The target is a DUF2147 domain-containing protein from unclassified Alphaproteobacteria.

Target sequence: MRWLLAAFLLTAAPAQAAPSYIVGTWFGHGQPEDKSSIYIDRMRADGTWQGEYRACSKGKSSGDQIQTGRWKLDGDILTLGVETVGGQFWPRTDTYKMLAHSATAQKYLSIGRNFVYTPQRVADDFKMPSCELTS

Starting nanobody, numbered sequentially rather than by an antibody scheme: QVQLVESGGGLVQAGGSLRLSCAASGRISSIRDMGWFRQAPGKEREFVAVVNWNSGSTDYAHSVKGRFTISRDNAKNTVYLQMNSLKPEDTAVYYCAVQQFIDGGLAKEYWGQGTQVTVSS

Co-folded model of the target and the binder:
């Protein structure tokens, strides 16, 4: 028997041979004018997403939160299907319009909140920085 | 600081109906979602229903879909849960919850004290 998986291995290399530019780890601030919070978005090639958020006050964390779910990019519309917020199942869909991107940066609009975000690409093992280093 | 006041719980026979209400008050800046969760004795709190505050989109736990309906009154910062065709398995403390947008995309959540729903067989 060659590989029962041989056919599945070939089908497991689906149409998206090159990953989307959005795949990777991104670090930014919650709003352009508000430096009191920071976030990391981990966009995985399998369509899963994890958001890590930290609110900073006087150099200390005043709130940390993890959100999880899935992402889908259709043209320039990014959809986040949020599944958990702070470990609690709390389903919600958020939509964003991708305005610009490069190898190291992206710019997108939150359609529901009408805020523009400009995160930068970071290493996949990047850890949330301390609030003292961000202010 | 946000306060949530639930009402409408009680004892009902299987097959009956109840309507829960929850009003949010206090420092409400921007509601993201309001919804209902429940906790039966010895179990973890579970999601029941949510409404997106701006769009009105709803989502339901599979176990209640088709029997429960969430609705909202944006002017009163109030959410409702119409519970029909109640089953003994629906017996739980029902909690109202709200999520607000805060800085940086964080969701700040507040919980009500809960209201008991008891469905007798």
């Amino acid at each position: 028997m060659r590989w029962l998986l041989a056919a599945f291995l070939l089908t497991a290399a689906p149409a998206q041979a090159a990953p989307s530019y959005i795949v990777g780890t991104w670090f930014g601030h919650g709003q352009p004018e508000d430096k009191s919070s920071i976030y990391i978005d981990r966009m995985r090639a399998d369509g899963t997403w994890q958001g890590e958020y930290r609110a900073c006050s006087k150099g200390k964390s005043s709130g940390d939160q993890i959100q999880t779910g899935r992402w889908k990019l259709d043209g320039d519309i990014l959809t986040l299907g949020v599944e958990t917020v702070g470990g609690q199942f709390w389903p919600r869909t958020d939509t964003y319009k991708m305005l610009a991107h490069s190898a190291t940066a992206q710019k997108y609009l939150s359609i529901g909140r009408n805020f523009v975000y400009t995160p930068q690409r970071v290493a996949d093992d990047f850890k949330m920085p301390s609030c003292e280093l961000t202010s | 600081q946000v306060q949530l006041v639930e009402s409408g719980g009680g004892l009902v026979q299987a097959g009956g109906s109840l309507r829960l209400s929850c009003a949010a008050s206090g420092r409400i800046s921007s509601i993201r979602d309001m919804g209902w969760f429940r906790q039966a004795p010895g179990k973890e709190r579970e999601f029941v229903a949510v409404v997106n505050w701006n769009s009105g989109s709803t989502d339901y736990a599979h176990s209640v879909k088709g029997r429960f309906t969430i609705s909202r009154d944006n002017a009163k910062n109030t959410v409702y849960l119409q519970m029909n065709s109640l089953k003994p398995e629906d017996t739980a403390v029902y909690y109202c919850a709200v999520q607000q947008f805060i800085d940086g995309g964080l969701a700040k959540e507040y919980w009500g004290q809960g209201t008991q729903v008891t469905v007798s067989s």

All structures and effects on binding described here were predicted by computer, and none was measured in a laboratory.

## Variant 1: positions 32 and 106

With p.Arg32Gly and p.Leu106Gln in the starting binder, computed binding went down. In CDR1, Arg32 had formed a salt bridge with target Asp94 and a backbone hydrogen bond to target Arg92, whereas glycine made no lasting contact. In CDR3, Leu106 had rested against target Tyr53, Ala55 and Gln65, and glutamine kept only Tyr53. Either loss could have mattered, and the starting design remained the current lead.

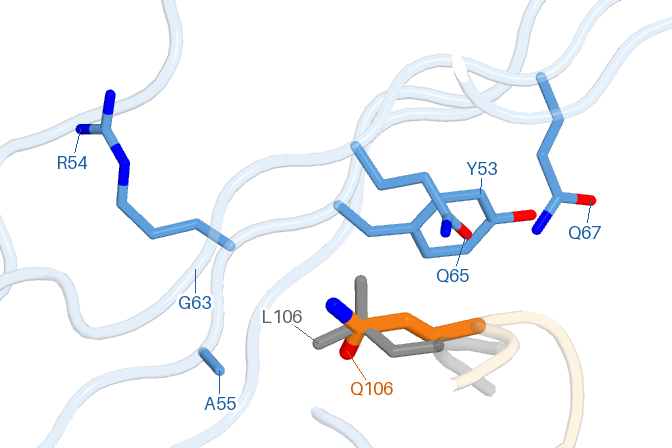
The p.Leu106Gln site, with the old side chain gray, the new one orange and target residues including Tyr53, Ala55 and Gln65 blue. In every panel, a dashed line is a polar contact in that particular model; the text goes by what most predictions agree on, which may be fewer bonds.

## Variant 2: positions 97, 99 and 106

The mutations p.Ala97Ile, p.Gln99Leu and p.Leu106Ile were predicted to destabilize the complex greatly. Binder Ala97 and Gln99 had both lain against target Trp90, so branched hydrocarbon side chains may have fitted poorly around that ring. The variant could not be placed reliably on the target, however, leaving no new contacts to test that idea.

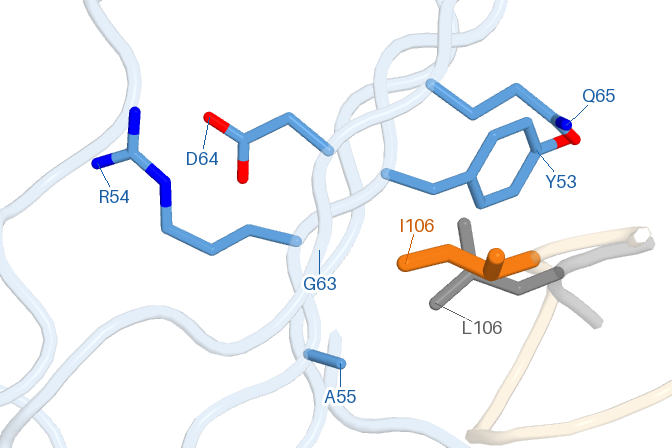
The p.Leu106Ile site with target Tyr53, Ala55 and Gln65.

## Variant 3: positions 99 and 101

The predicted effect of p.Gln99Asn with p.Phe101Leu was positive. The binder's shorter Asn99 stayed against target Trp90 and added a hydrogen bond to target Gln65, while residue 101 moved from target Arg113 to Tyr53. As the binder repositioned, its Ile102 reached target Tyr39 and Tyr53, and its Arg45 bonded to target Gln88. These gains apparently outweighed losses such as binder Leu106 leaving Tyr53. Both mutations entered the current lead.

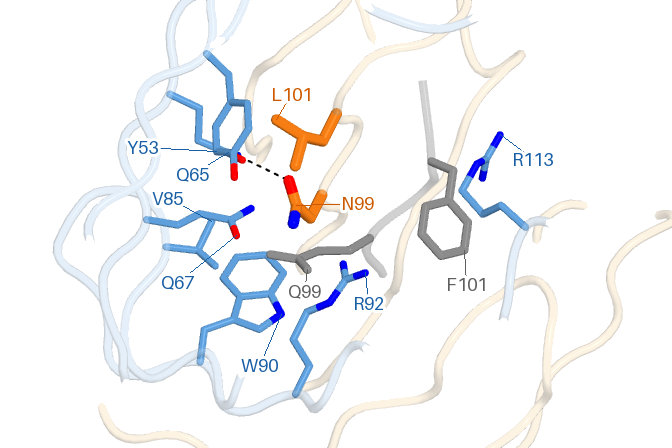
The p.Gln99Asn and p.Phe101Leu sites with target Tyr53, Gln65, Trp90 and Arg113.

## Variant 4: positions 33, 50 and 106

A variant carrying p.Asp33Val, p.Val50Tyr and p.Leu106Tyr was far inferior to the current lead by the score. No dependable binding arrangement emerged. Binder Asp33 had made a hydrogen bond to target Trp90 and a salt bridge with target Arg92, neither possible for a valine side chain. The bulky tyrosines, replacing residues that only grazed the target, may also have caused crowding.

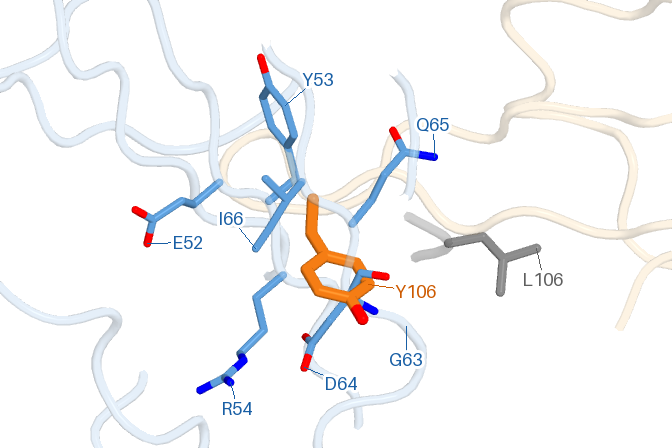
The p.Leu106Tyr site, superposed on the earlier design's pose, with target Tyr53, Gly63 and Gln65.

## Variant 5: positions 98 and 105

After p.Val98Leu and p.Gly105Trp, computed binding went down sharply, again without a trustworthy pose. Binder Val98 had only brushed target Trp90, while the backbone of Gly105 had bonded to target Asp34. Glycine permits loop shapes that tryptophan disfavors, so CDR3 may have been distorted, although the mutations were not tested separately.

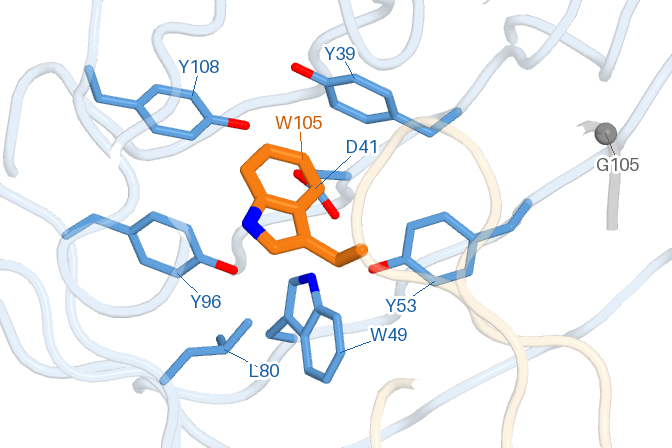
The p.Gly105Trp site, superposed on the earlier design's pose, with target Tyr39, Tyr53 and Tyr96.

## Variant 6: positions 52 and 107

Together, p.Asn52Val and p.Ala107Asp were predicted to stabilize the complex. Binder Asp107 kept alanine's contact with target Tyr53, hydrogen-bonded to Gln67 and formed salt bridges with Arg92 and Arg113. Placing a carboxylate beside these target arginines was the likeliest benefit, since binder Val52 made no persistent contact. The pose also changed, bringing binder Leu106 against target Ser37 and Tyr39. Both mutations were carried forward.

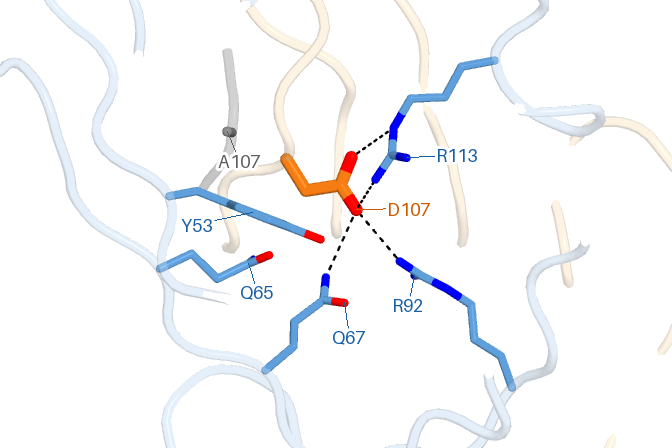
The p.Ala107Asp site, with the old binder superposed on the new pose, near target Gln67, Arg92 and Arg113.

## Variant 7: positions 52, 104 and 107

Combining p.Val52Asn, p.Gly104Val and p.Asp107Val had a negative predicted effect. In an altered pose, binder Val104 nestled against target Tyr39, Tyr53 and Tyr117, and binder Asn52 made only glancing contact. Val107 offered a backbone hydrogen bond to target Gln65 but gave up the salt bridges. The new packing may not have repaid that loss in a binder that still carried the positive Arg32 near target Arg92.

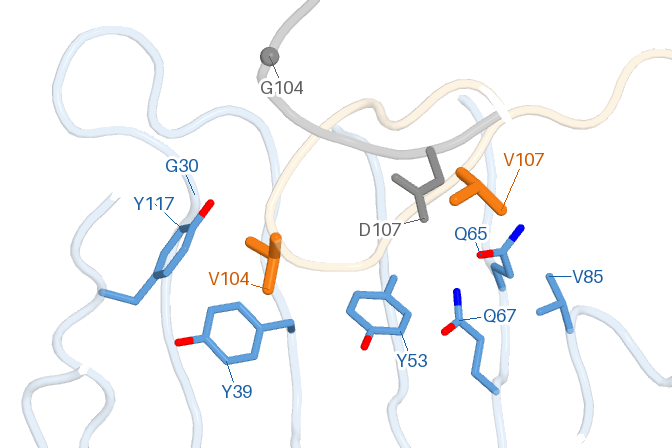
The p.Gly104Val and p.Asp107Val sites, with the old binder superposed on the new pose, near target Tyr39, Tyr53, Gln65 and Tyr117.

## Variant 8: positions 54 and 109

The pair p.Asn54Arg and p.Glu109Ser was predicted to destabilize the complex severely. Binder Arg54 gained a hydrogen bond to the backbone of target Gly112. Ser109 still touched target Trp90 but lacked glutamate's bond to target Gln65, and as the binder shifted, its Asn99 lost that partner too. This may have contributed, though the contacts did not clearly explain so large a drop.

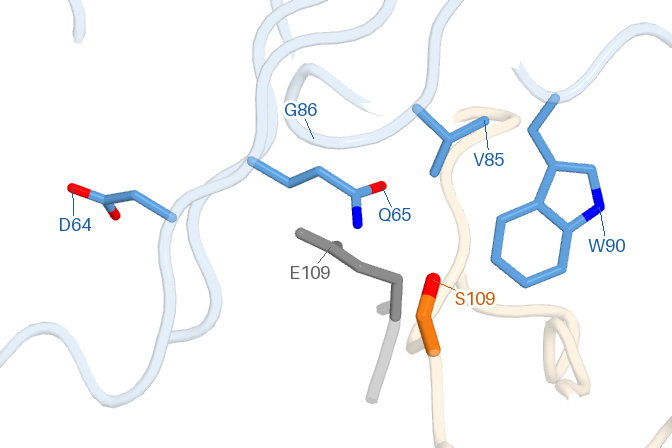
The p.Glu109Ser site with target Gln65, Val85 and Trp90.

## Variant 9: positions 32, 107 and 109

With p.Arg32Asp, p.Asp107Val and p.Glu109Ser, computed binding went up. Binder Arg32 had held a positive charge beside target Arg92 and Arg113, and aspartate replaced that likely repulsion with salt bridges to both. In the new pose, binder Val107 bonded through its backbone to target Gln65, and binder Ser109 lay against target Trp90.

The last two mutations had each appeared in a rejected variant. Plausibly, Asp32 took over the charge pairing from Asp107, which illustrates why a mutation should be judged in context. All three joined the current lead.

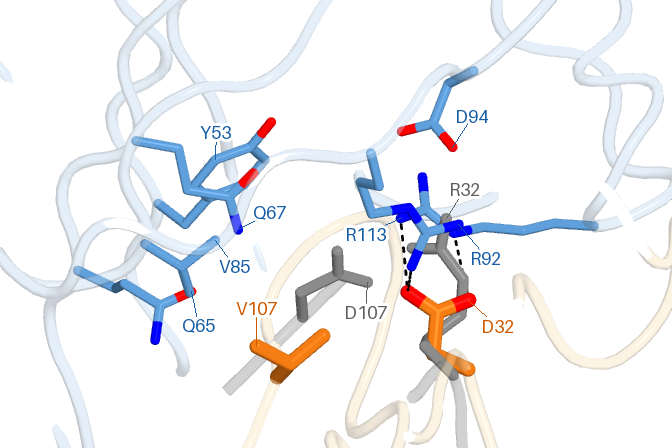
The p.Asp107Val and p.Arg32Asp sites with target Gln65, Arg92 and Arg113.

## Variant 10: positions 52, 99 and 105

Introducing p.Val52Asp, p.Asn99Arg and p.Gly105Arg gave a design that was inferior by the score. Binder Arg99 bonded to the backbone of target Trp90 and Pro91, while Arg105 formed a salt bridge with target Asp41 and hydrogen bonds to Tyr53 and Tyr96. However, binder residue 52 left target Arg92, and binder Asp33 lost its packing against Trp90 and Arg92. The new contacts may not have offset those losses and the added positive charge near Arg92.

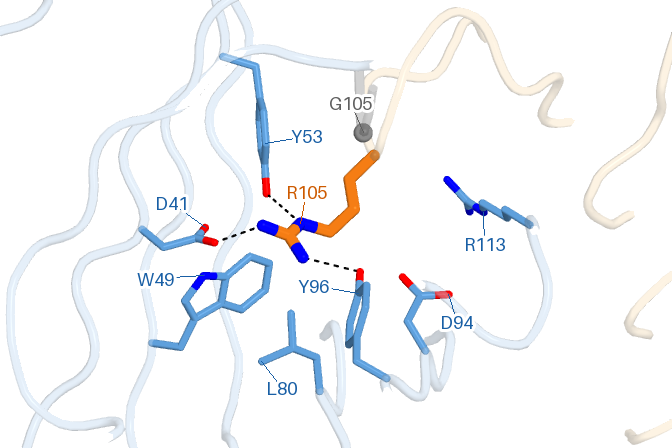
The p.Gly105Arg site with target Asp41, Tyr53 and Tyr96.

## Variant 11: positions 52 and 98

For p.Val52Pro with p.Val98Ile, the predicted effect was strongly negative. Binder Pro52 lost valine's contact with target Arg92, while Ile98, like valine, hardly met target Trp90. Binder Asn54 also lost its hydrogen bond to the backbone of target Gly112. Proline constrains the backbone and lacks an amide hydrogen, so it may have disturbed CDR2.

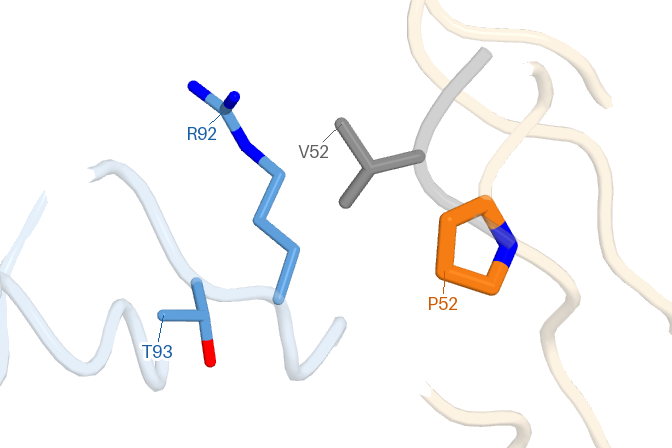
The p.Val52Pro site with target Arg92 and Thr93.

## Variant 12: positions 32, 57 and 99

The mutations p.Asp32Tyr, p.Ser57Asn and p.Asn99Gln sent computed binding down. Binder Tyr32 leaned on target Arg92 and hydrogen-bonded to Thr93 and Asp94, but a neutral ring could not keep aspartate's salt bridges. Binder Asp33 lost its bridge to Arg92 as well. Since binder residue 57 was peripheral and Gln99 still touched target Trp90, lost charge pairing seemed the likeliest cause.

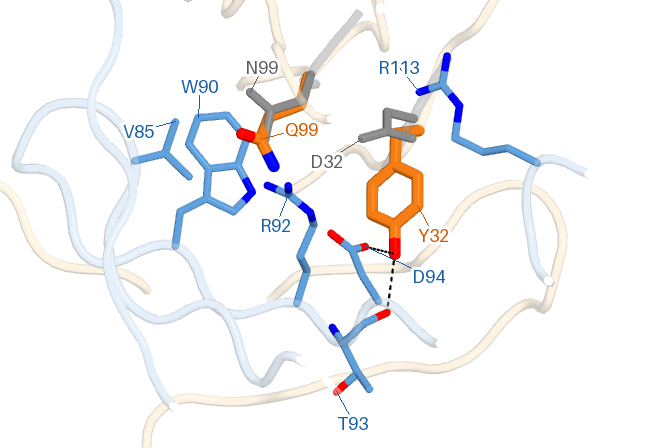
The p.Asp32Tyr and p.Asn99Gln sites with target Trp90, Arg92, Asp94 and Arg113.

## Variant 13: positions 33, 57 and 99

The set p.Asp33Asn, p.Ser57Arg and p.Asn99Gln was predicted to destabilize the complex. Binder Asn33 preserved the hydrogen bond to target Trp90 but not the salt bridge with target Arg92, which also lost its pairing with binder Asp32. The binder's Arg57 found no stable partner, and its Gln99 stayed against Trp90. Because asparagine closely resembles aspartate in shape, the result suggested that charge mattered at position 33.

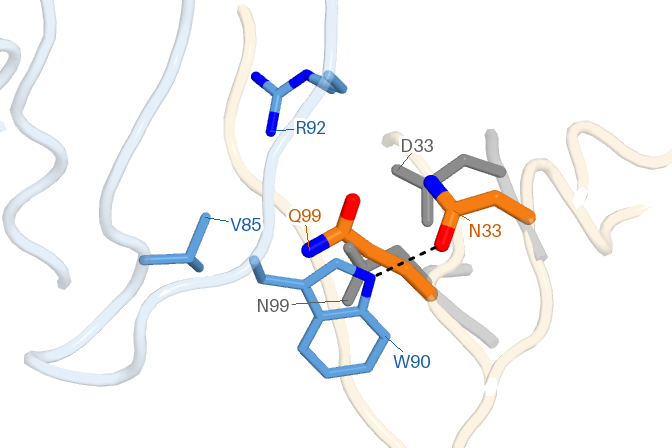
The p.Asp33Asn and p.Asn99Gln sites with target Val85, Trp90 and Arg92.

## Variant 14: positions 59, 103 and 107

With p.Asp59Thr, p.Asp103Asn and p.Val107Arg, computed binding was essentially unchanged. Binder Thr59 traded hydrogen bonds to target Thr93 for contact with Pro91. Binder Asn103 turned a like-charge encounter with target Asp34 into a hydrogen bond. Arg107 gained a salt bridge with target Asp94 but sat close to the positive Arg92 and Arg113. Gains and costs appeared to cancel, and the current lead was retained.

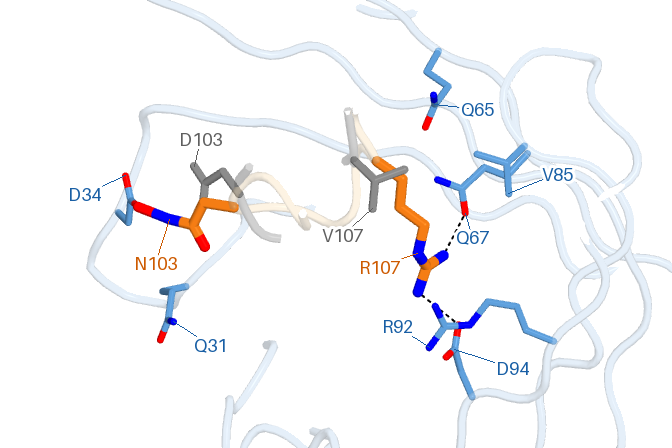
The p.Val107Arg and p.Asp103Asn sites with target Asp34, Gln67, Arg92 and Asp94.

## Variant 15: positions 50 and 107

The variant with p.Val50Gln and p.Val107Asn was markedly inferior by the score. Binder Gln50 exchanged packing against target Arg92 for a bond to the backbone of Pro91, and Asn107 added a bond to target Gln67. The binder moved, however, breaking the hydrogen bonds from its Asp33 to target Trp90 and from its Asp103 to target Ser37. The new polar contacts may have come at the price of a poorer overall fit.

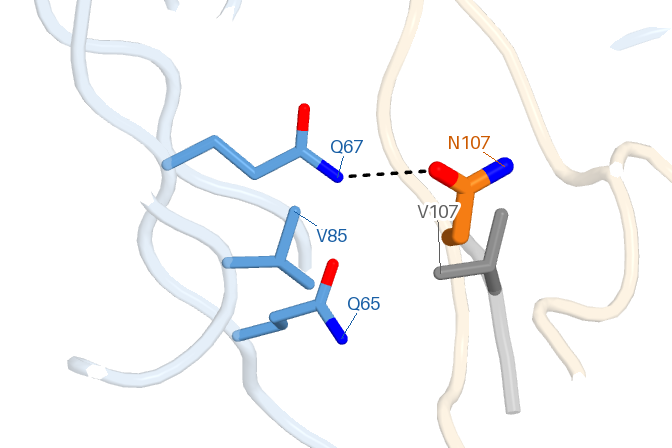
The p.Val107Asn site with target Gln65, Gln67 and Val85.

## Variant 16: positions 32 and 101

Restoring two starting residues, through p.Asp32Arg and p.Leu101Phe, had a large negative predicted effect. Binder Phe101 touched target Arg113 just as leucine had. Arg32, by contrast, gave up the salt bridges and faced target Arg92 with a like charge, while binder Asp33 lost its packing against target Trp90 and Arg92. The charge reversal was the more probable cause, though it was not tested alone.

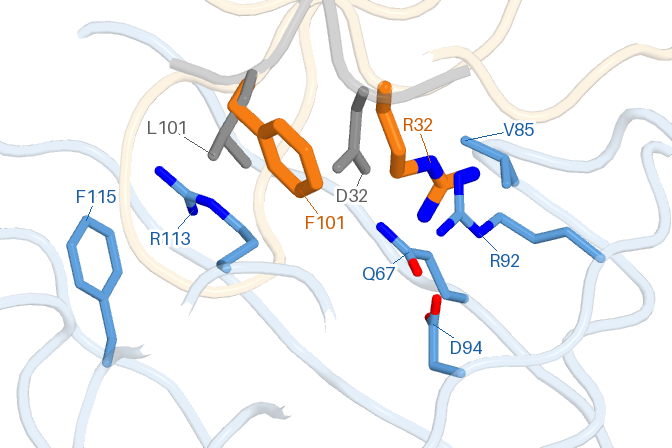
The p.Asp32Arg and p.Leu101Phe sites with target Arg92, Asp94 and Arg113.

## Variant 17: positions 33, 59 and 98

After p.Asp33Ala, p.Asp59Glu and p.Val98Leu, computed binding went down steeply. Binder Ala33 scarcely reached target Trp90 and could not pair with Arg92. The longer Glu59 touched target Pro91 instead of bonding to Thr93, and binder Leu98 made no consistent contact. Removing the polar contacts of both aspartates probably accounted for much of the fall.

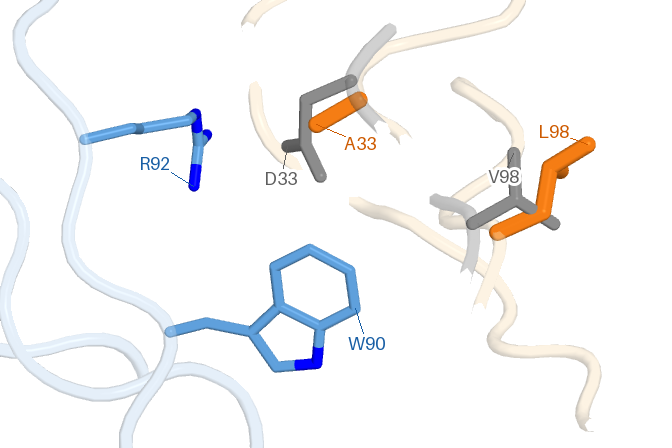
The p.Asp33Ala and p.Val98Leu sites with target Trp90 and Arg92.

## The final design and what the target wants

Variant 9 was the best overall, far superior to the start by the score and with a confidently predicted interface. It carried p.Arg32Asp, p.Asn52Val, p.Gln99Asn, p.Phe101Leu, p.Ala107Val and p.Glu109Ser.

Final sequence: QVQLVESGGGLVQAGGSLRLSCAASGRISSIDDMGWFRQAPGKEREFVAVVVWNSGSTDYAHSVKGRFTISRDNAKNTVYLQMNSLKPEDTAVYYCAVNQLIDGGLVKSYWGQGTQVTVSS

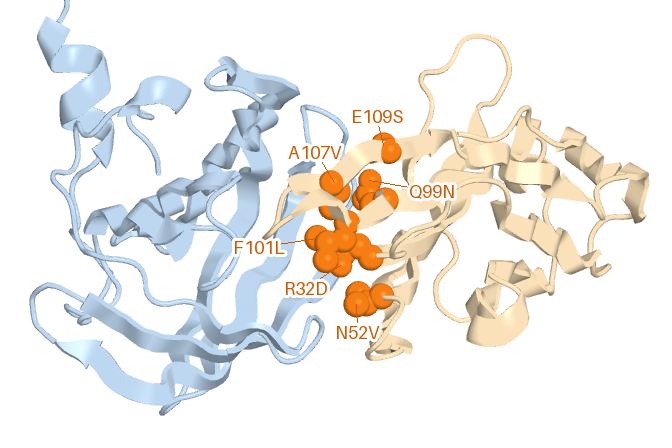
The final complex, with the target pale blue, the binder pale orange and side chains that differ from the start as orange spheres.

The predictions favored negative charge facing target Arg92 and Arg113. Binder Asp32 paired with both, while Asp33 linked Arg92 with target Trp90. Around that tryptophan, the favored binder combined the aromatic Phe37 and Trp111 with the compact Ala97, Asn99 and Ser109, and its Phe47 covered target Phe89 and Pro91. Those framework aromatics were never varied, so their value was inferred from contacts alone.

In CDR2, the preferred design set Val50 and Val52 against target Arg92, with the short polar Asn54 and Asp59 bonding to target Gly112 and Thr93. In CDR3, it kept glycine at 104 and 105, with aliphatic Leu101 against target Arg113 and Leu106 against target Tyr53, Ala55 and Gln65. Binder position 107 accepted different chemistries depending on context.

The predictions disfavored variants that removed the charge of binder Asp32 or Asp33, placed proline at 52, or put larger side chains at 50, 98 or 105. Because mutations always came in groups, these preferences remained inferences, but extra contacts elsewhere repeatedly failed to compensate for a disturbed fit around target Trp90 and Arg92.